Side-chain changes in a minibinder against GreA

The target is GreA, a bacterial transcription elongation factor. The binding site lies mainly on its beta strands, where hydrophobic side chains sit among glutamates and threonines, and extends to a neighbouring helix and loop.

Target sequence: MDLSQPVLVTQEGLQRLKHDLEETRRRRGEVAERLREASQPGDIEDNPEYEQAKEELGRVDDRLYELEEMIGRAQIIEENHKPVAGPGSTLEVEDADGEITVYQLVGGVEADPTTGKISLDSPIGRALVGTRKGDQVTVEVPAGTVELEVKAVH

Starting binder sequence: SARALYRANAAKFKEVAHDHVEKNGGQPAPNMQQYFKLKVEYKMAPASEKMKIALQMRDTLLKIIAEVNQ

Here is the predicted structure of the unmutated complex.
């Protein structure tokens, strides 16, 4: 795992990470209380409530570490209004079937292909960086080849 | 059919998508993002569910059209 790379996020993405951190901290407090309540004197062996709380605390602590690392390494990308696609750009593309898709180029932590947010490091994201209106790209993905025409860059 | 509605949605979306993105300051608005979420759901759904999702896509598309025309 490359821990030295910045975490590219939009301002909205950073606020979402901070919100997730707050919620995870609240969850940790709840789990820690359950662990204290389950820690009866002389009753740790064969105590499923204790084991469940201990496992959950581990998962919550792992999540806290991830969130703190991402937030601490966050580098804000601003919306790109240039005619050349780059970080933060919104692109309109047309596939071979004539369907229009709108992609937003984001950092990996915000990527959500189901809503059109694609990572700058994904095969499609890498192919779209540097493109302009009218460019055609061919992208190799695990499912085959995708052909796209860039109809607009915002 | 569900496929016919899906294709009609796609054709209409193509007509309005650019204006919608421009009117929203060059960003995909929430209704645009919802439309693509439903598109993914449509493609993954069993045939018995596709008409329901295509109708939801049309309803979201009508909101997108209304936002363009404001």
């Amino acid at each position: 795992m490359d821990l030295s790379q910045p975490v590219l996020v939009t301002q909205e993405g950073l606020q979402r990470l901070k919100h997730d951190l707050e919620e995870t901290r609240r969850r940790r407090g709840e789990v820690a209380e359950r662990l204290r309540e389950a820690s009866q004197p002389g009753d740790i062996e064969d105590n499923p409530e204790y084991e469940q709380a201990k496992e959950e605390l581990g998962r919550v602590d792992d999540r806290l570490y991830e969130l703190e690392e991402m937030i601490g390494r966050a580098q804000i990308i601003e919306e790109n209004h240039k005619p050349v696609a780059g970080p933060g750009s919104t692109l309109e593309v047309e596939d071979a079937d004539g369907e229009i898709t709108v992609y937003q180029l984001v950092g990996g932590v915000e990527a959500d292909p189901t809503t059109g947010k694609i990572s700058l490091d994904s095969p499609i994201g890498r192919a779209l960086v540097g493109t302009r209106k009218g460019d055609q790209v061919t992208v190799e993905v695990p499912a085959g080849t995708v052909e796209l025409e860039v109809k607009a860059v915002h | 059919s569900a496929r016919a509605l899906y294709r009609a949605n796609a054709a209409k979306f193509k007509e309005v998508a650019h204006d919608h993105v421009e009117k929203n300051g060059g960003q995909p608005a929430p209704n645009m993002q919802q439309y693509f979420k439903l598109k993914v759901e449509y493609k993954m759904a069993p045939a018995s569910e596709k008409m329901k999702i295509a109708l939801q896509m049309r309803d979201t598309l009508l909101k997108i059209i209304a936002e363009v025309n404001q």

The binder has 70 residues and meets the site with helix 1, helix 2 and the loop between them. Each mutant is made from, and compared with, the best design so far, called the reference. All structures and outcomes here are computed predictions about the interface, not measurements.

1. The first mutant changes V to Q at position 21, in helix 1, where valine rests against target V102 and H154. Glutamine versus the reference: predicted binding is weaker. The mutant has no reliable bound arrangement, so its contacts are unknown. A polar amide is probably a poor substitute for a compact hydrophobic group beside V102.

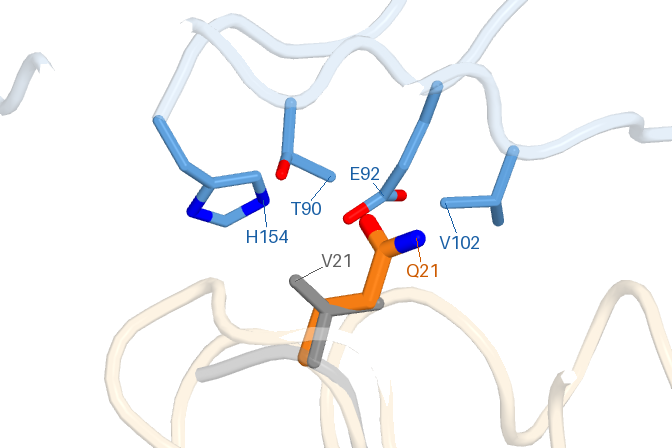
V to Q at position 21, overlaid on the reference pose, with the old side chain gray, the new one orange and target T90, E92, V102 and H154 blue. Dashes in these pictures mark polar contacts in a single prediction; the text counts only contacts that most of the models share.

2. Binder H18, in helix 1, lies against target E92 and hydrogen-bonds to it. For H to R at position 18, we would expect weaker binding than the reference's. The mutant cannot be placed with confidence. Although arginine can pair with glutamate, its length may not suit the spacing here.

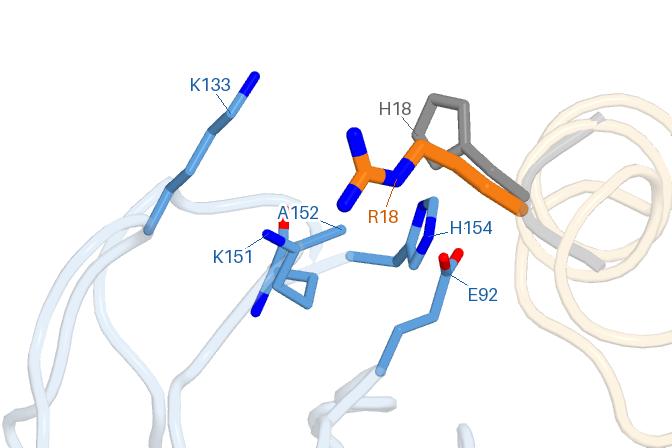
H to R at position 18, overlaid on the reference pose near target E92, A152 and H154.

3. Changing E to Y at position 22 replaces a helix 1 glutamate that leans on target H154. The predicted outcome is a binder likely looser than the reference. Its placement is uncertain, leaving no contacts to explain the result.

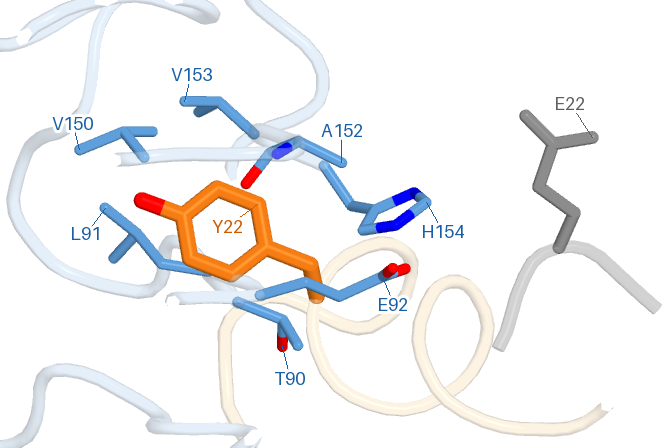
E to Y at position 22, overlaid on the reference pose near target T90, E92 and H154.

4. Binder K14, in helix 1, forms a salt bridge with target E94 and lies along I100. Against GreA, K to W at position 14 is predicted to make a worse binder. No dependable complex emerges. Losing the positive charge and adding a bulky ring could both contribute.

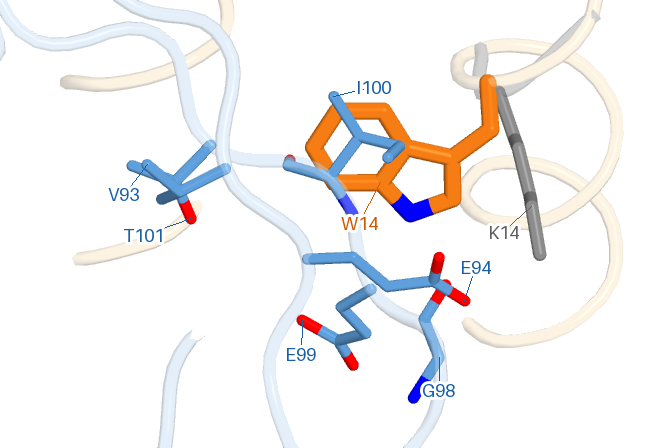
K to W at position 14, overlaid on the reference pose near target E94, G98 and I100.

5. In helix 2, V to H at position 40 replaces a valine that touches target T114. Predicted engagement of the target intensifies greatly, and this mutant becomes the reference. Histidine also touches T114, while binder K14 gains a hydrogen bond to the backbone of target G98 and binder P28 meets target V102. The larger, more polar ring may suit the threonine and seat the whole binder better.

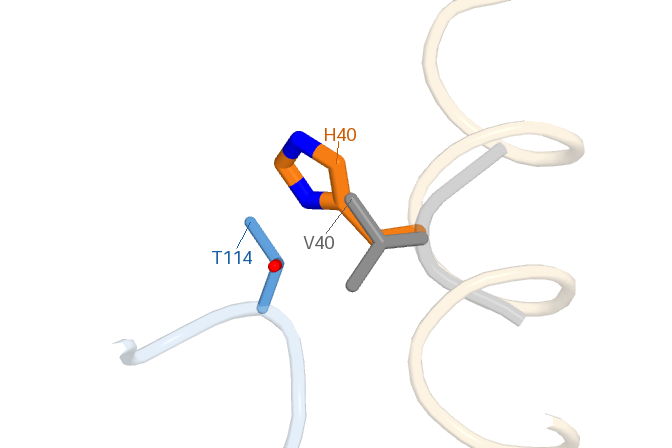
V to H at position 40, beside target T114.

6. The change H to N at position 18 exchanges the ring bonded to target E92 for a small amide. This mutant is predicted to bind much less tightly than the reference, and its position on the target is unresolved. Asparagine can also donate hydrogen bonds, so histidine's reach or flat packing surface may matter as well.

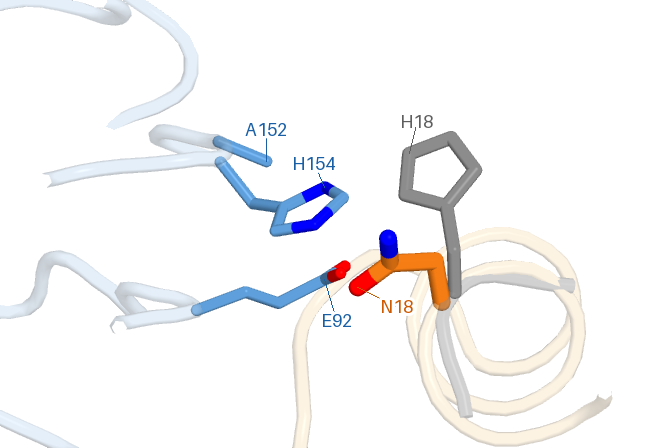
H to N at position 18, overlaid on the reference pose near target E92, A152 and H154.

7. In helix 2, K to R at position 39 replaces a lysine salt-bridged to target E99. Arginine versus the reference: predicted binding is much stronger, and the change is carried forward. In place of the salt bridge, arginine hydrogen-bonds to target T101 and the backbone of I100. Binder Q33 also gains a hydrogen bond to target Q104 and contact with T115. The broad guanidinium group probably reaches acceptors along the strand that lysine's amine cannot span.

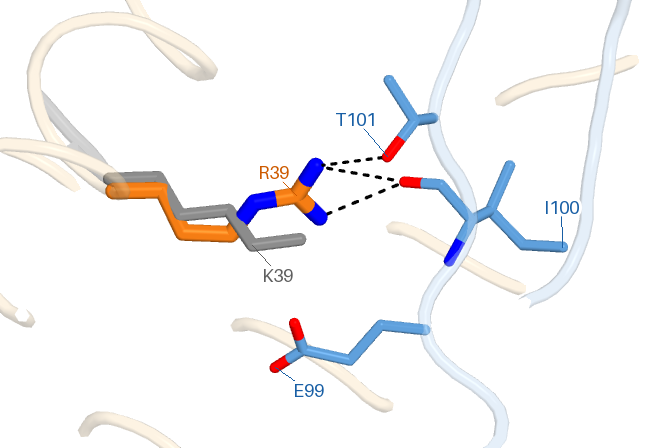
K to R at position 39, with target E99, I100 and T101.

8. Binder K14 now engages target E94, I100 and the backbone of G98. For K to T at position 14, we would expect binding far weaker than the reference's. Threonine keeps only the I100 contact, and other interactions are reshuffled, with gains as well as losses. A short, neutral side chain apparently cannot replace lysine's links to E94 and G98.

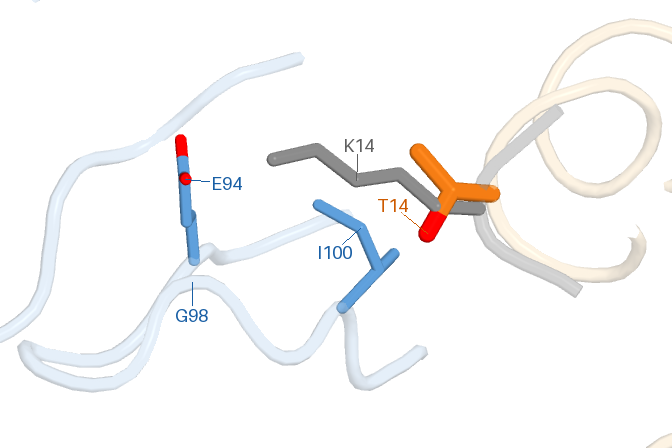
K to T at position 14, with target E94, G98 and I100.

9. Changing A to H at position 10 replaces a helix 1 alanine that only grazes target E99. The computed outcome is a much looser binder than the reference. Histidine meets E99 and hydrogen-bonds to the backbone of target G98, while binder Y6 loses its packing against E99. Crowding is possible, but these contacts do not readily explain so large a decline.

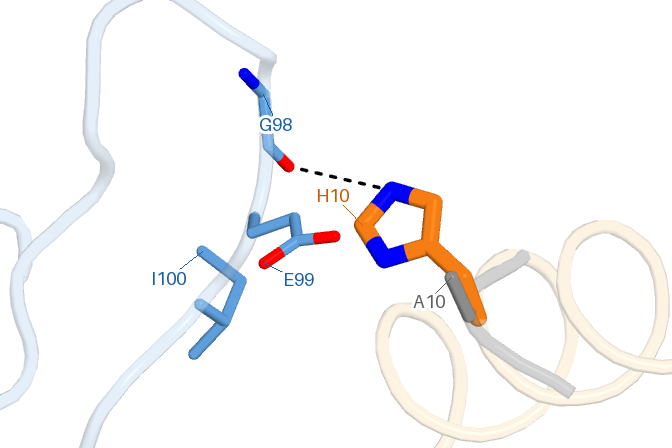
A to H at position 10, with target G98, E99 and I100.

10. Binder Y6, in helix 1, rests against target E99 and hydrogen-bonds to it. Against GreA, Y to F at position 6 leaves predicted binding about unchanged, and the reference keeps tyrosine. Phenylalanine lacks the hydroxyl and scarcely reaches E99, which suggests that the hydrogen bond contributes little.

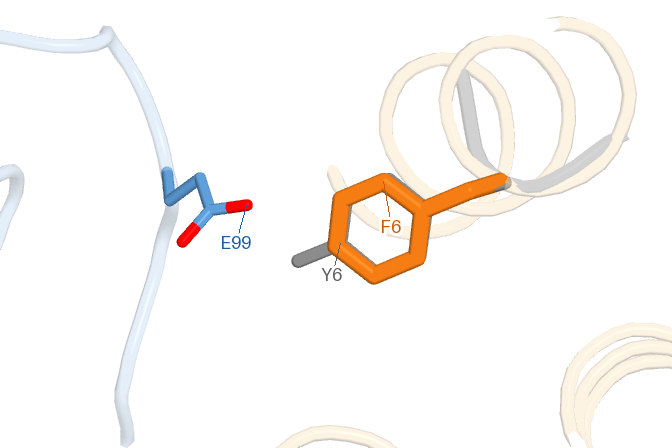
Y to F at position 6, beside target E99.

11. The change Y to T at position 6 replaces the same partner of target E99 with a small, branched residue. Modelled engagement of the target wanes sharply. Threonine makes no lasting contact, and hydrogen bonds shift or disappear as far away as binder Q27 and Q33. Since phenylalanine is tolerated, the aromatic ring's bulk probably matters more than a hydroxyl.

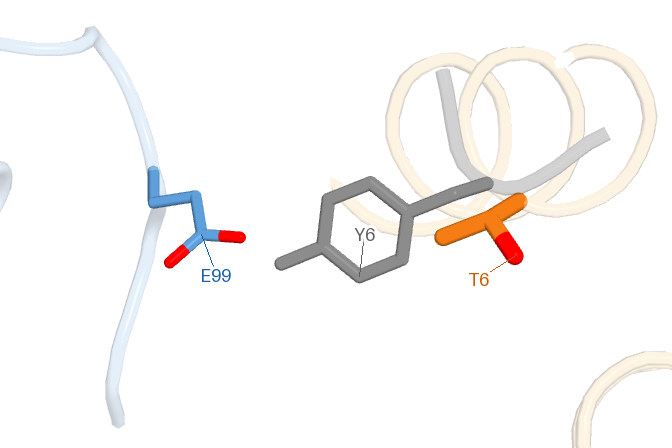
Y to T at position 6, beside target E99.

12. In the loop, P to I at position 28 replaces a proline lying against target V102 and Q104. This mutant is predicted to bind more tightly than the reference and takes its place. Isoleucine keeps those contacts and extends to target Y103 and G116, probably filling the local surface better. Elsewhere, binder R39 gains packing and a salt bridge with target E99, binder Y6 loses its packing there, and binder Q27 trades hydrogen bonds with target T90 and Q104 for one with E79.

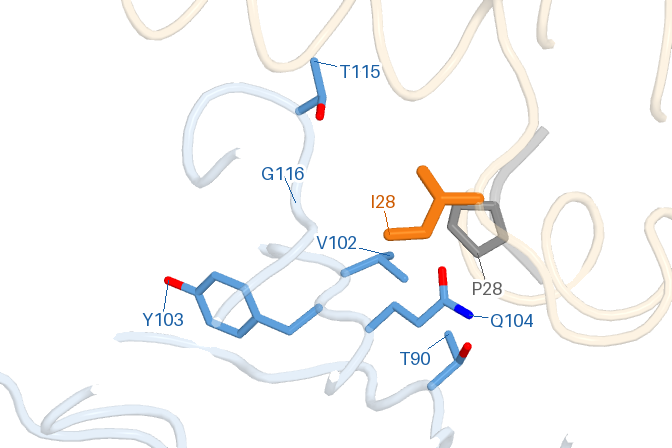
P to I at position 28, with target V102, Y103, Q104 and G116.

13. In helix 1, F to W at position 13 replaces a ring that sits against target I100. Tryptophan versus the reference: predicted binding is far weaker. A hydrogen bond to the I100 backbone replaces the packing, and binder K14 loses its bond to target G98. The larger ring may force an awkward fit against the strand.

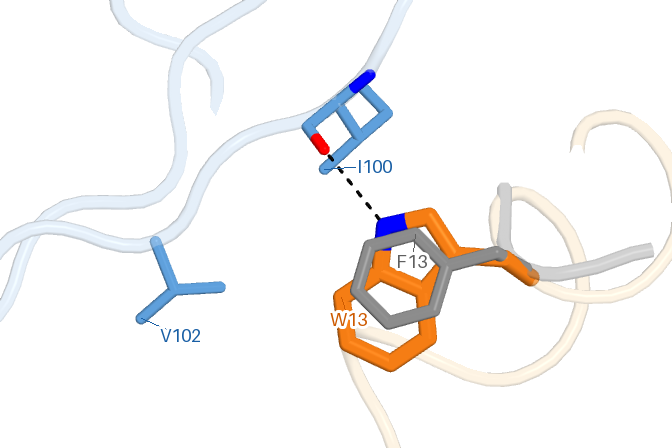
F to W at position 13, with target I100 and V102.

14. Binder R39 now pairs with target E99 and hydrogen-bonds to T101 and the I100 backbone. For R to N at position 39, we would expect much weaker binding than the reference's. Asparagine finds no stable partner, binder Y6 loses its bond to target E99, and binder F36 parts from target T101. The position seems to need both reach and positive charge.

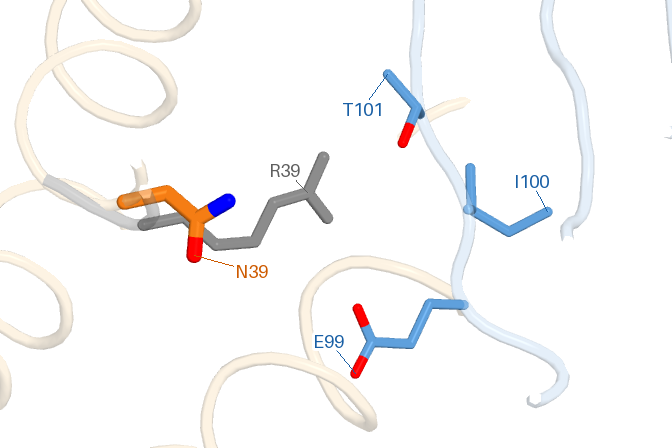
R to N at position 39, with target E99, I100 and T101.

15. Changing A to W at position 17 replaces a helix 1 alanine in marginal contact with target I100. The predicted outcome is a far looser binder than the reference. No trustworthy placement is found, but a plausible inference is that the gap between helix and strand cannot hold tryptophan.

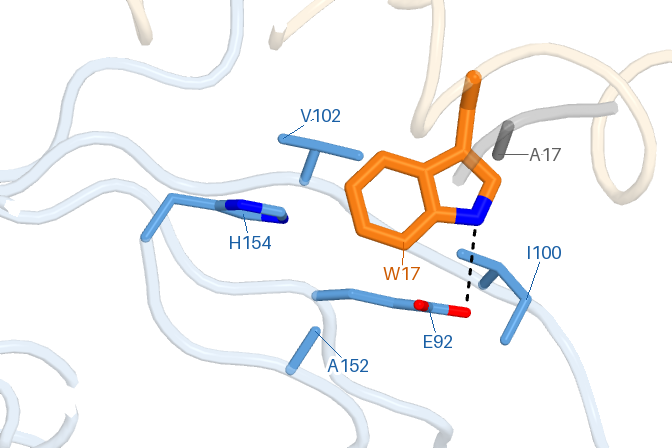
A to W at position 17, with target E92, I100, V102 and H154.

16. Binder F13 presents its ring to target I100. Against GreA, F to L at position 13 is predicted to make a roughly equivalent binder, so phenylalanine stays. Leucine only brushes I100, binder K14 loses its bond to target G98, and packing shifts elsewhere. These losses seem affordable, which points to bulk as the likelier problem with tryptophan at this position.

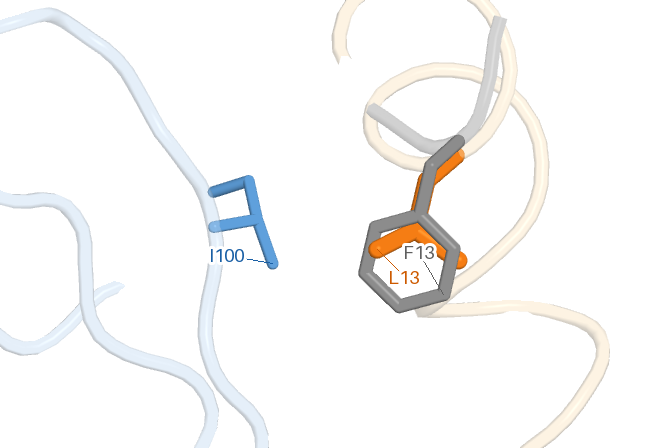
F to L at position 13, beside target I100.

17. The change H to D at position 18 replaces the histidine that rests on and bonds to target E92. Predicted engagement of the target falls steeply. The new residue hydrogen-bonds to target H154 and, through its own backbone, to E92, but its carboxylate lies near the negative charge of E92. Binder K14 and K37 lose their bonds to the backbones of target G98 and T114, respectively. Repulsion probably adds to the cost of removing histidine.

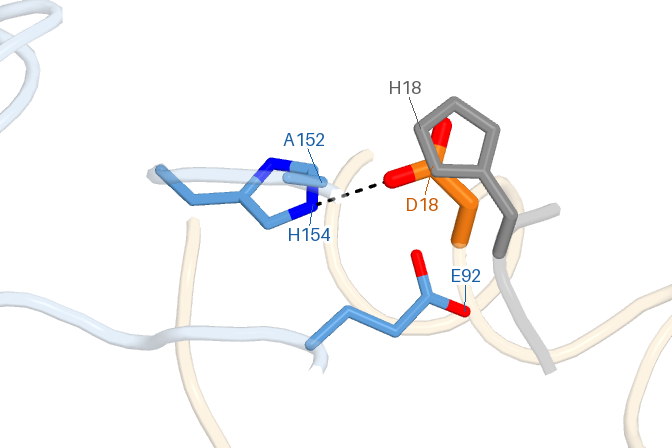
H to D at position 18, with target E92, A152 and H154.

18. Changing R to S at position 39 replaces the arginine that spans target E99, I100 and T101. This mutant is predicted to bind less tightly than the reference. Serine has no consistent contact with the target, probably because it is too short, although binder Y6 regains its packing against target E99.

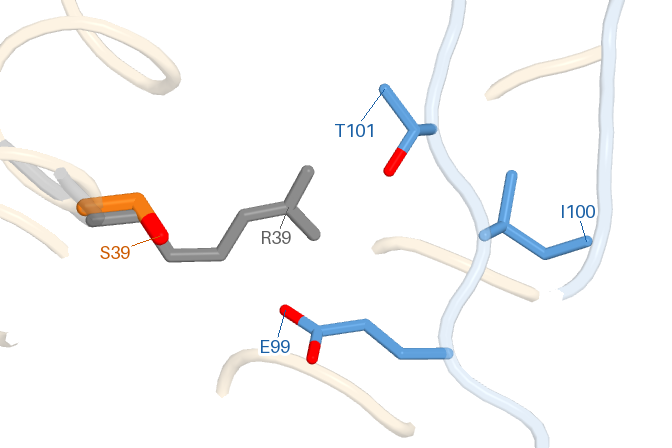
R to S at position 39, with target E99, I100 and T101.

19. The change K to E at position 14 reverses the charge of the residue engaging target E94, G98 and I100. Glutamate versus the reference: predicted binding is much weaker. Only its I100 contact remains, and binder R39 loses packing against target E99. As with threonine, the likely cause is the missing salt bridge, here perhaps compounded by an acid facing an acidic surface.

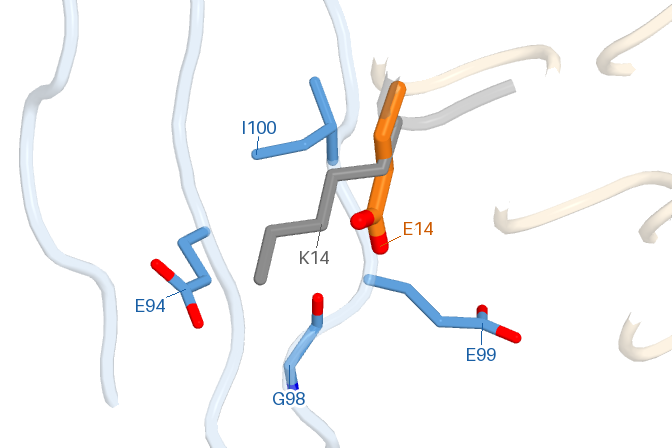
K to E at position 14, with target E94, G98, E99 and I100.

The best design of the series combines V to H at position 40, K to R at position 39 and P to I at position 28. It is predicted to bind far better than the starting design, and its interface is modelled with confidence.

Final binder sequence: SARALYRANAAKFKEVAHDHVEKNGGQIAPNMQQYFKLRHEYKMAPASEKMKIALQMRDTLLKIIAEVNQ

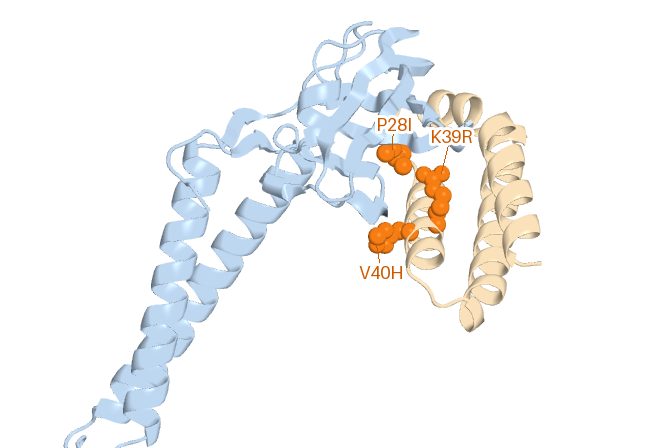
The final complex, with the target pale blue, the binder pale orange and side chains that differ from the start as orange spheres.

The predictions favor a binder that covers target I100 and V102 with hydrophobic groups and meets the surrounding glutamates with positive charges or hydrogen-bond donors. Binder F13, V21, I28, M32 and F36 supply the hydrophobic cover, with isoleucine preferred to proline in the loop. The favored polar residues are lysine at position 14 for target E94, histidine at 18 for target E92, arginine at 39 for target E99 through T101, and histidine at 40 for target T114. Binder position 6 accepts tyrosine or phenylalanine, and position 13 phenylalanine or leucine.

The predictions disfavor acids at binder positions 14 and 18, arginine or asparagine at 18, and short side chains at 6, 14 and 39. They also count against glutamine at 21 and against added bulk along helix 1, whether histidine at 10, tryptophan at 13, 14 or 17, or tyrosine at 22. On this surface, an extra hydrogen bond appears to help only when the side chain's size and charge also fit.